# Designing a minibinder against a Flavobacteriales YdhG-like protein

The target is a YdhG-like domain-containing protein from Flavobacteriales. Its site consists mainly of strands and adjoining loops, where aromatic and other hydrophobic side chains lie among lysines and arginines.

Target sequence: MNPIQEYFYRIEEPDRSTLLFLRKKILESDQENITETFSFGLPFFKYKKKMLCYLYYSKKHKKHYVSFYHGDRLNHPELIQEGRKKFKILLINEEEDLPVQLILNLITEVKQFIKA

The binder is a 73-residue miniprotein with four helices.

Starting sequence: MTLREKLLERLDDILTVLSDDEDEVASQMKELRKISQKELIKEYKKYSKKFFKEPMPGDDIPEGQKAFLRYLN

The two are predicted to dock like this:
């Protein structure tokens, strides 16, 4: 099993299924230019081989999140910076529907800042 | 993927997080592609140290980094 698959299999349901669905949507949104790697012990998504976003778990907030590169240039009210220099995160609230379209819209904004 | 290629990829990611200037990162990577694997390991350890001082607050991002550093030793 590759490290990316192993990362997701260690997550308990229902979070595992939610994150696998999100992973699928991110990859499908740009099959030509978005790739996935395993860096720093977590799944990274890259746009044309440059850092785009990643998925992880926050012990502080007790929630999984999407972290967006160039987050300092994003102005969505649900994004949290918390001392991060280049990233902002969107917490995934398990009691709400996964905001797939918001996430994809933010990815589109980040793409505009990537020099590829 | 060779160890050299993995070191270069991770250095690019680390420098991207640490720097405000993508052109500076590109210049640094150009120089890093010229040096030996032994020297790349040294550079990786140096920049990994700086990266741990610039973490996203409250997150365990460095854990995979620590595992890779142990593998290199």
């Amino acid at each position: 099993m590759n490290p990316i698959q192993e990362y997701f299999y260690r997550i308990e349901e229902p979070d595992r299924s939610t994150l696998l669905f999100l992973r699928k949507k991110i990859l499908e949104s740009d099959q030509e230019n978005i790739t996935e790697t395993f860096s720093f012990g977590l799944p990274f998504f890259k746009y044309k081989k440059k850092m785009l976003c990643y998925l992880y778990y926050s012990k502080k907030h007790k929630k999984h999140y999407v972290s967006f590169y160039h987050g300092d240039r994003l102005n969505h009210p649900e994004l949290i910076q918390e001392g991060r220099k280049k990233f902002k995160i969107l917490l995934i609230n398990e009691e709400e529907d996964l905001p797939v379209q918001l996430i994809l819209n933010l990815i589109t904004e980040v793409k505009q800042f990537i020099k590829a | 993927m060779t160890l050299r290629e993995k070191l270069l990829e991770r250095l690019d990611d680390i420098l991207t997080v640490l720097s405000d200037d993508e052109d500076e990162v590109a210049s640094q990577m150009k120089e890093l592609r010229k040096i030996s694997q032994k020297e790349l390991i040294k550079e990786y350890k140096k920049y990994s140290k700086k990266f741990f001082k610039e973490p996203m607050p409250g997150d365990d991002i460095p854990e995979g980094q620590k595992a890779f550093l142990r593998y290199l030793n």

Each candidate is made from the incumbent, the best design so far, and compared with it. Every structure and binding outcome here is computed, and none is measured.

## Helices 1 and 4 and their neighbouring residues

Q: What does p.Gly64Ser do in binder helix 4?

A: Predicted affinity is essentially unchanged. Glycine only grazes target Phe40 and Gly41, and serine does likewise, so its hydroxyl seems to find no useful partner. Binder Ser19 loses its backbone hydrogen bond to target Lys86. The starting design remains the incumbent.

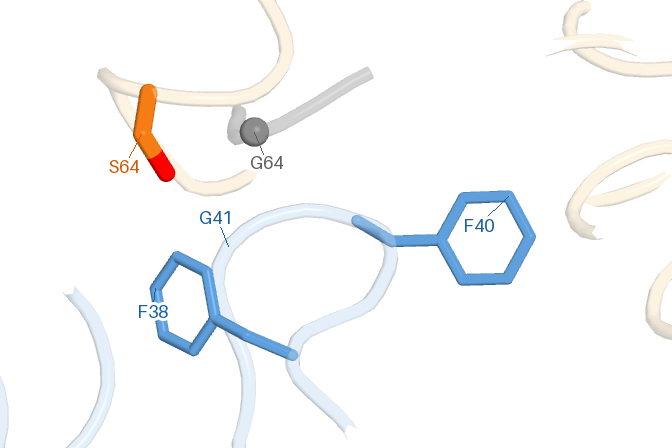
The edit p.Gly64Ser is shown near target Phe38, Phe40 and Gly41, with the old side chain gray, the new one orange and target residues blue. Dashes in these pictures mark polar contacts in a single prediction; a bond that most other predictions lack is treated as absent in the text.

Q: How does p.Thr16Lys fare in helix 1?

A: It scores below the incumbent. Threonine rests against target Tyr69, whereas the lysine candidate cannot be placed reliably on the target. A long, positive side chain may be unwelcome near target Lys49 and Lys50.

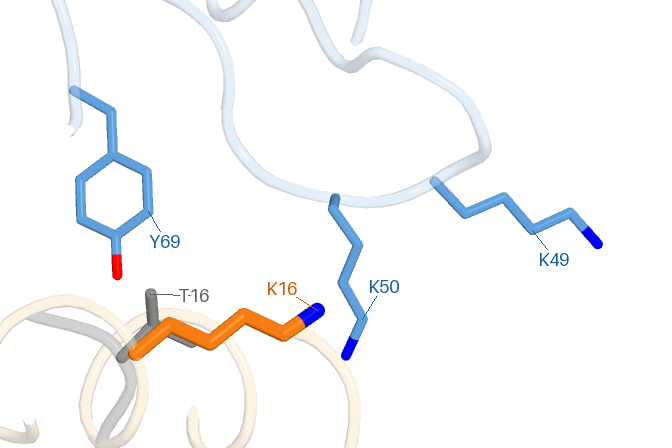
The p.Thr16Lys candidate is laid onto the incumbent's pose beside target Lys49, Lys50 and Tyr69.

Q: What follows from p.Glu63Phe in helix 4?

A: The candidate is predicted to bind more weakly. Glutamate makes only glancing contact with target Tyr56. A phenylalanine could in principle stack on that ring, but no dependable binding arrangement emerges. Perhaps this position is better suited to a polar side chain facing water.

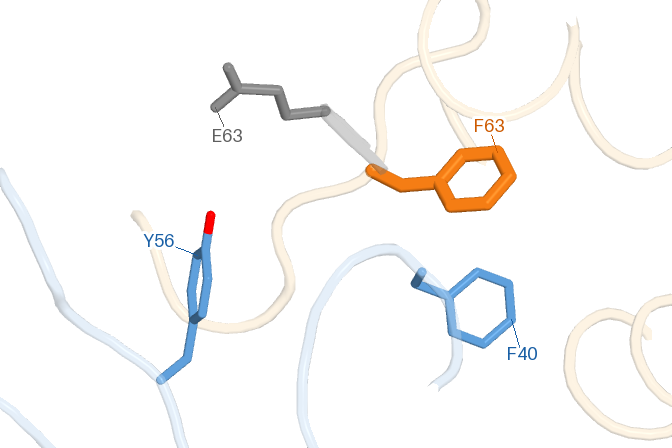
The edit p.Glu63Phe is overlaid on the incumbent's pose near target Phe40 and Tyr56.

Q: And p.Ile61Glu, in the loop before helix 4?

A: Predicted affinity is lower. Isoleucine merely brushes target Tyr56, yet with glutamate the binder's placement becomes uncertain. That light contact hardly explains the result, though a charge may be costly near the target's hydrophobic and aromatic side chains.

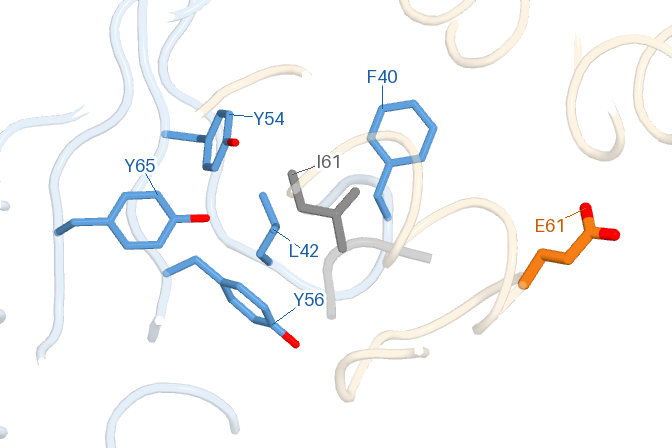
The edit p.Ile61Glu is superimposed on the incumbent's pose with target Phe40, Leu42, Tyr54, Tyr56 and Tyr65.

Q: What happens when p.Asp13His in helix 1 accompanies p.Glu22Met in helix 2?

A: The pair underperforms in silico. In the incumbent, Asp13 lies against target Phe40 and Met51 and forms a salt bridge with target Lys46, while Glu22 touches target Lys115. The candidate has no trustworthy pose. Removing acids near lysines may weaken electrostatic attraction, but neither edit can be singled out.

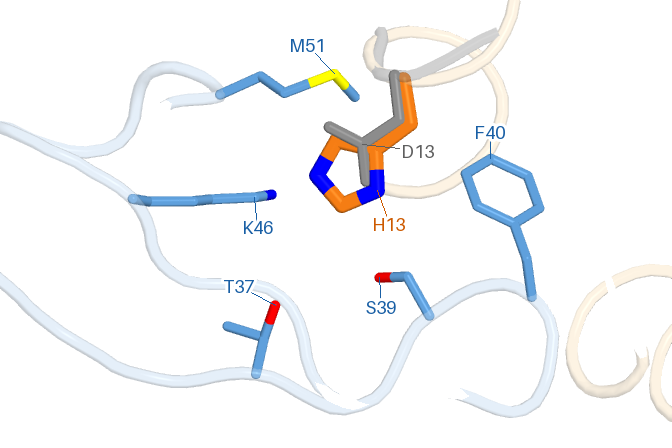
The edit p.Asp13His is laid onto the incumbent's pose near target Ser39, Phe40, Lys46 and Met51.

Q: What is the effect of p.Val17Glu in helix 1?

A: This candidate scores below the incumbent. Valine nestles against target Met51 and Phe87, and with glutamate the model settles on no convincing complex. The likely problem is the cost of stripping water from a carboxylate to seat it on a hydrophobic patch.

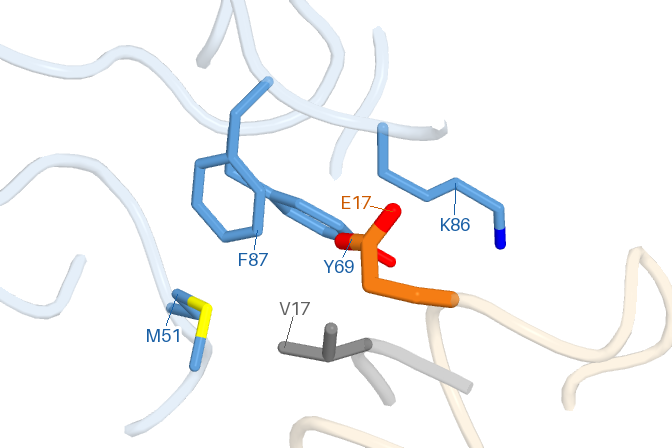
The edit p.Val17Glu is overlaid on the incumbent's pose among target Met51, Tyr69, Lys86 and Phe87.

Q: Where does p.Arg10Glu, also in helix 1, leave the design?

A: It is predicted to bind far more tightly. Arginine only skims target Phe38 and Phe40. Glutamate fits against target Ser39 and Phe40 and hydrogen-bonds to the backbone of Phe40. A carboxylate can accept a bond from a backbone NH, which arginine's side chain cannot, and negative charge probably suits this basic site.

Elsewhere, binder Thr16 gains packing with target Met51 and a backbone hydrogen bond to target Lys86, while binder Glu9 loses its salt bridge to target Lys46. This candidate becomes the incumbent, carrying Glu10 forward.

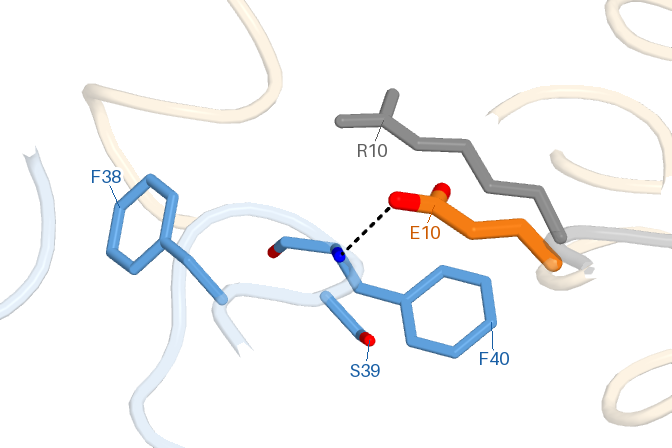
The edit p.Arg10Glu appears beside target Phe38, Ser39 and Phe40.

## The stretch between helices 3 and 4, with helix 1

Q: What comes of combining p.Pro55Glu, at the end of helix 3, with p.Asp60Pro in the following loop?

A: The modelled interface improves. Pro55 makes a backbone hydrogen bond to target Arg84 and leans on target Phe87. Glu55 keeps that bond, lies along target Lys85, Lys86 and Phe87, and hydrogen-bonds to their backbones. Pro60 preserves the backbone bond from Asp60 to target Tyr56 but gives up the salt bridge with target Lys59.

Binder Asp59 now meets target Tyr56, and binder Val17 trades a backbone bond to target Lys86 for packing against it. Binder Thr16 loses its recently gained contacts. The bonds from Glu55 plausibly help, and proline may stiffen the loop, but their contributions are not separated. Both edits join the incumbent.

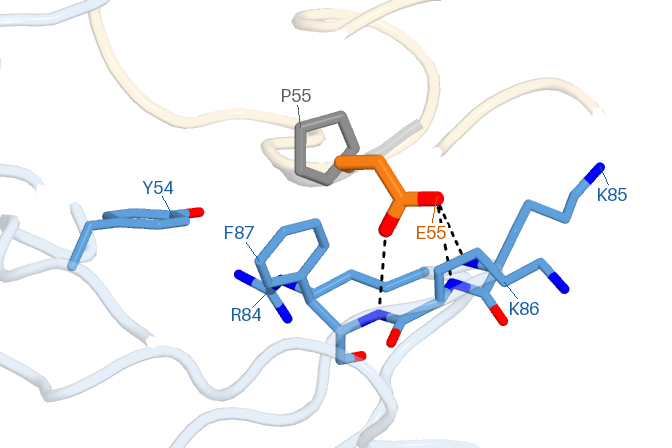
The edit p.Pro55Glu is shown with target Tyr54, Arg84, Lys85, Lys86 and Phe87.

Q: How about p.Glu10Leu in helix 1 together with p.Pro62His in the loop?

A: Predicted affinity is far lower. Leucine still touches target Phe40, but loses the bond to its backbone and the contact with target Ser39. Pro62 sits against target Gly41, Leu42 and Tyr56, whereas histidine finds no lasting partner.

The binder shifts: its Asp12 and Thr16 engage target Lys50, its Val17 leaves target Tyr69 and Lys86, and its Phe51 leaves target Phe40. Both edits remove interactions, so either or both could be responsible.

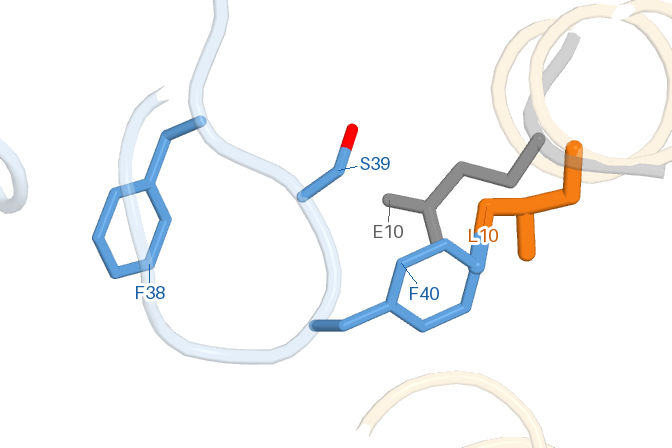
The edit p.Glu10Leu is drawn next to target Phe38, Ser39 and Phe40.

Q: What do p.Asp13Leu in helix 1 and p.Glu55Tyr in helix 3 do together?

A: The modelled interface deteriorates sharply. Leu13 contacts target Phe40, Lys46 and Met51 but cannot form aspartate's salt bridge to Lys46. Tyr55 still rests on target Lys85 and Phe87, without any of glutamate's hydrogen bonds to that segment. New backbone bonds from binder Val17 and Ser19 to target Lys86 do not compensate. The lost polar interactions are a likely cause, though this pair cannot tell us which matter most.

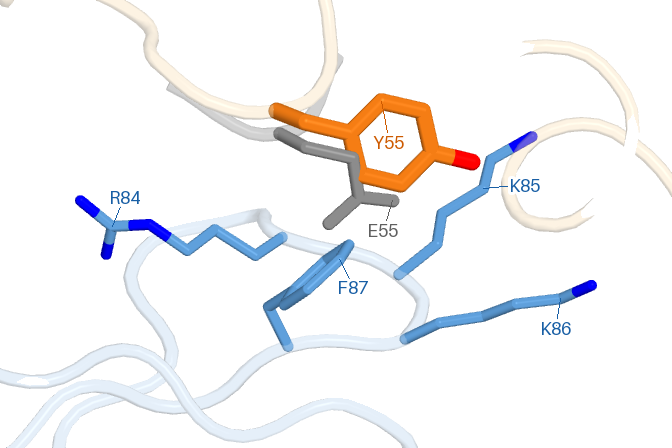
The edit p.Glu55Tyr appears with target Arg84, Lys85, Lys86 and Phe87.

## Around target Phe40 and along helix 4

Q: How does the design respond to p.Gln65Tyr in helix 4?

A: It scores level with the incumbent. Both side chains lie against target Phe40, so the ring apparently offers little beyond glutamine. Binder Phe51 picks up contacts with target Phe44 and Phe87 without evident benefit, and Gln65 stays.

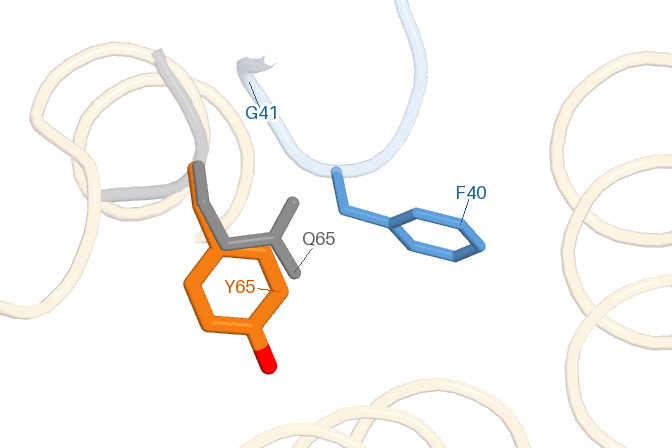
The edit p.Gln65Tyr is shown beside target Phe40 and Gly41.

Q: What about p.Ala67Lys, further along that helix?

A: Predicted affinity holds steady. Neither alanine nor lysine keeps in contact with the target, so the added charge is probably too remote to matter. The edit is not kept.

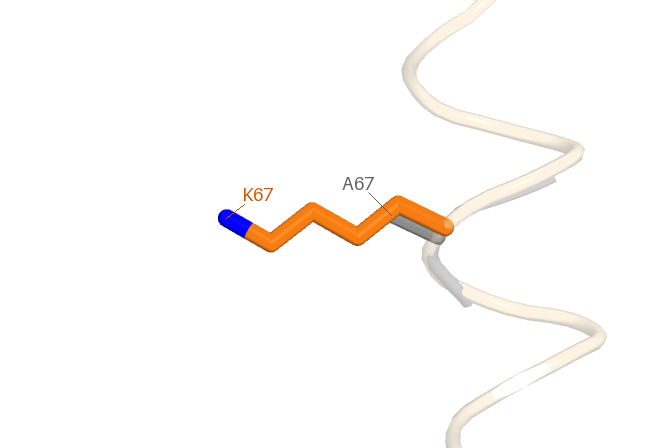
The edit p.Ala67Lys has no target residue close enough to draw.

Q: And its neighbour, p.Lys66Ile?

A: The candidate performs much like the incumbent in silico. Exchanging a charged side chain for a branched hydrophobic one seems immaterial where neither consistently reaches the target. Lys66 remains.

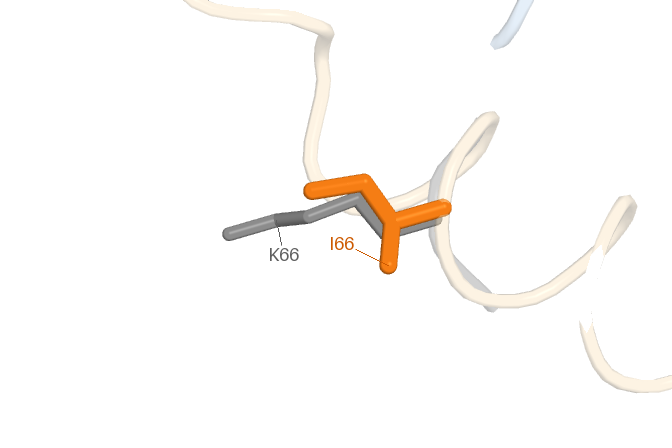
The edit p.Lys66Ile is pictured with no target residue in drawing range.

Q: What does p.Phe51Leu bring to helix 3?

A: The modelled interface is about as good as before. Leucine takes over phenylalanine's contact with target Phe40, suggesting that a hydrophobic side chain suffices without a ring. Binder Thr16 gains contact with target Met51, and binder Glu55 with target Arg84, but the incumbent stands.

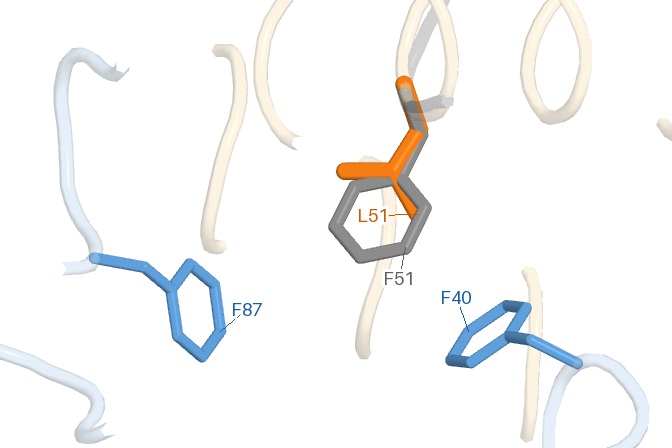
The edit p.Phe51Leu is drawn with target Phe40 and Phe87.

Q: What results from p.Asp13Ile in helix 1 plus p.Asp20Lys in the loop after it?

A: Predicted binding is about the same. Ile13 gives up the salt bridge to target Lys46 while packing against target Phe40 and Met51. Lys20 loses aspartate's bridge to target Lys86 and finds no stable replacement, and binder Thr16 gains contact with target Tyr69.

New packing may offset the lost bridges, or they may contribute little. This tolerance of a hydrophobic residue at position 13 hints that Tyr55 is the greater liability in the earlier pair, although isoleucine is not leucine and neither edit is tested alone. The incumbent is retained.

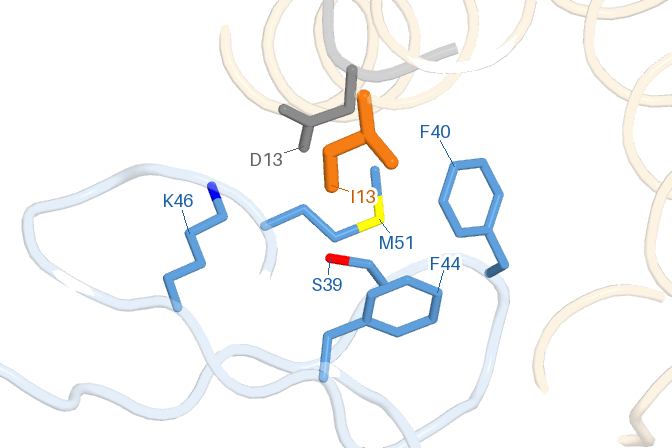
The edit p.Asp13Ile sits among target Ser39, Phe40, Phe44, Lys46 and Met51.

Q: How does p.Tyr71Ser in helix 4 compare?

A: It scores on a par with the incumbent. Neither the large ring nor the small serine maintains a target contact, which probably explains the indifference. Tyr71 stays.

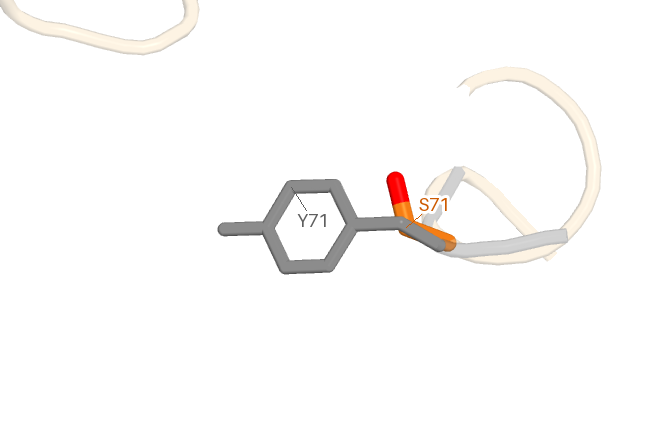
The edit p.Tyr71Ser is shown without target residues, as none is near enough.

## The interface as a whole

The best design carries p.Arg10Glu, p.Pro55Glu and p.Asp60Pro. It is predicted to bind far more tightly than the starting design, and its interface is modelled with confidence.

Final sequence: MTLREKLLEELDDILTVLSDDEDEVASQMKELRKISQKELIKEYKKYSKKFFKEEMPGDPIPEGQKAFLRYLN

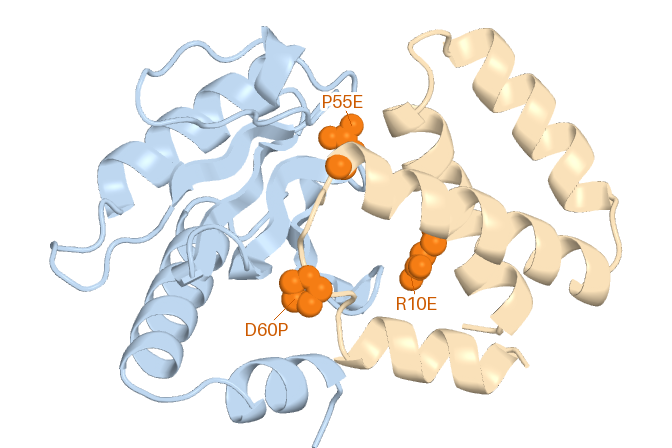
The whole complex shows the target in pale blue and the binder in pale orange, with side chains that differ from the start as orange spheres.

The predictions favor acidic side chains that reach the target's backbone: binder Glu10 at target Phe40, and binder Glu55 at target Lys85 through Phe87, the latter introduced together with Pro60. They also favor hydrophobic packing around these bonds. Binder Ile14, Phe51 and Phe52 gather at target Phe40, with leucine acceptable at position 51. Binder Val17 covers target Met51 and Phe87, while binder Met56 and Pro62 meet target Leu42 and Tyr56.

The salt bridges from binder Asp13 and Asp20 appear replaceable in at least one combination, and binder positions 64 to 67 and 71 tolerate the edits tried without gaining from them. The predictions argue against glutamate at binder positions 17 and 61, lysine at 16, phenylalanine at 63, and His13 paired with Met22. They count most heavily against the paired edits that remove Glu10 with Pro62, or Glu55 with Asp13.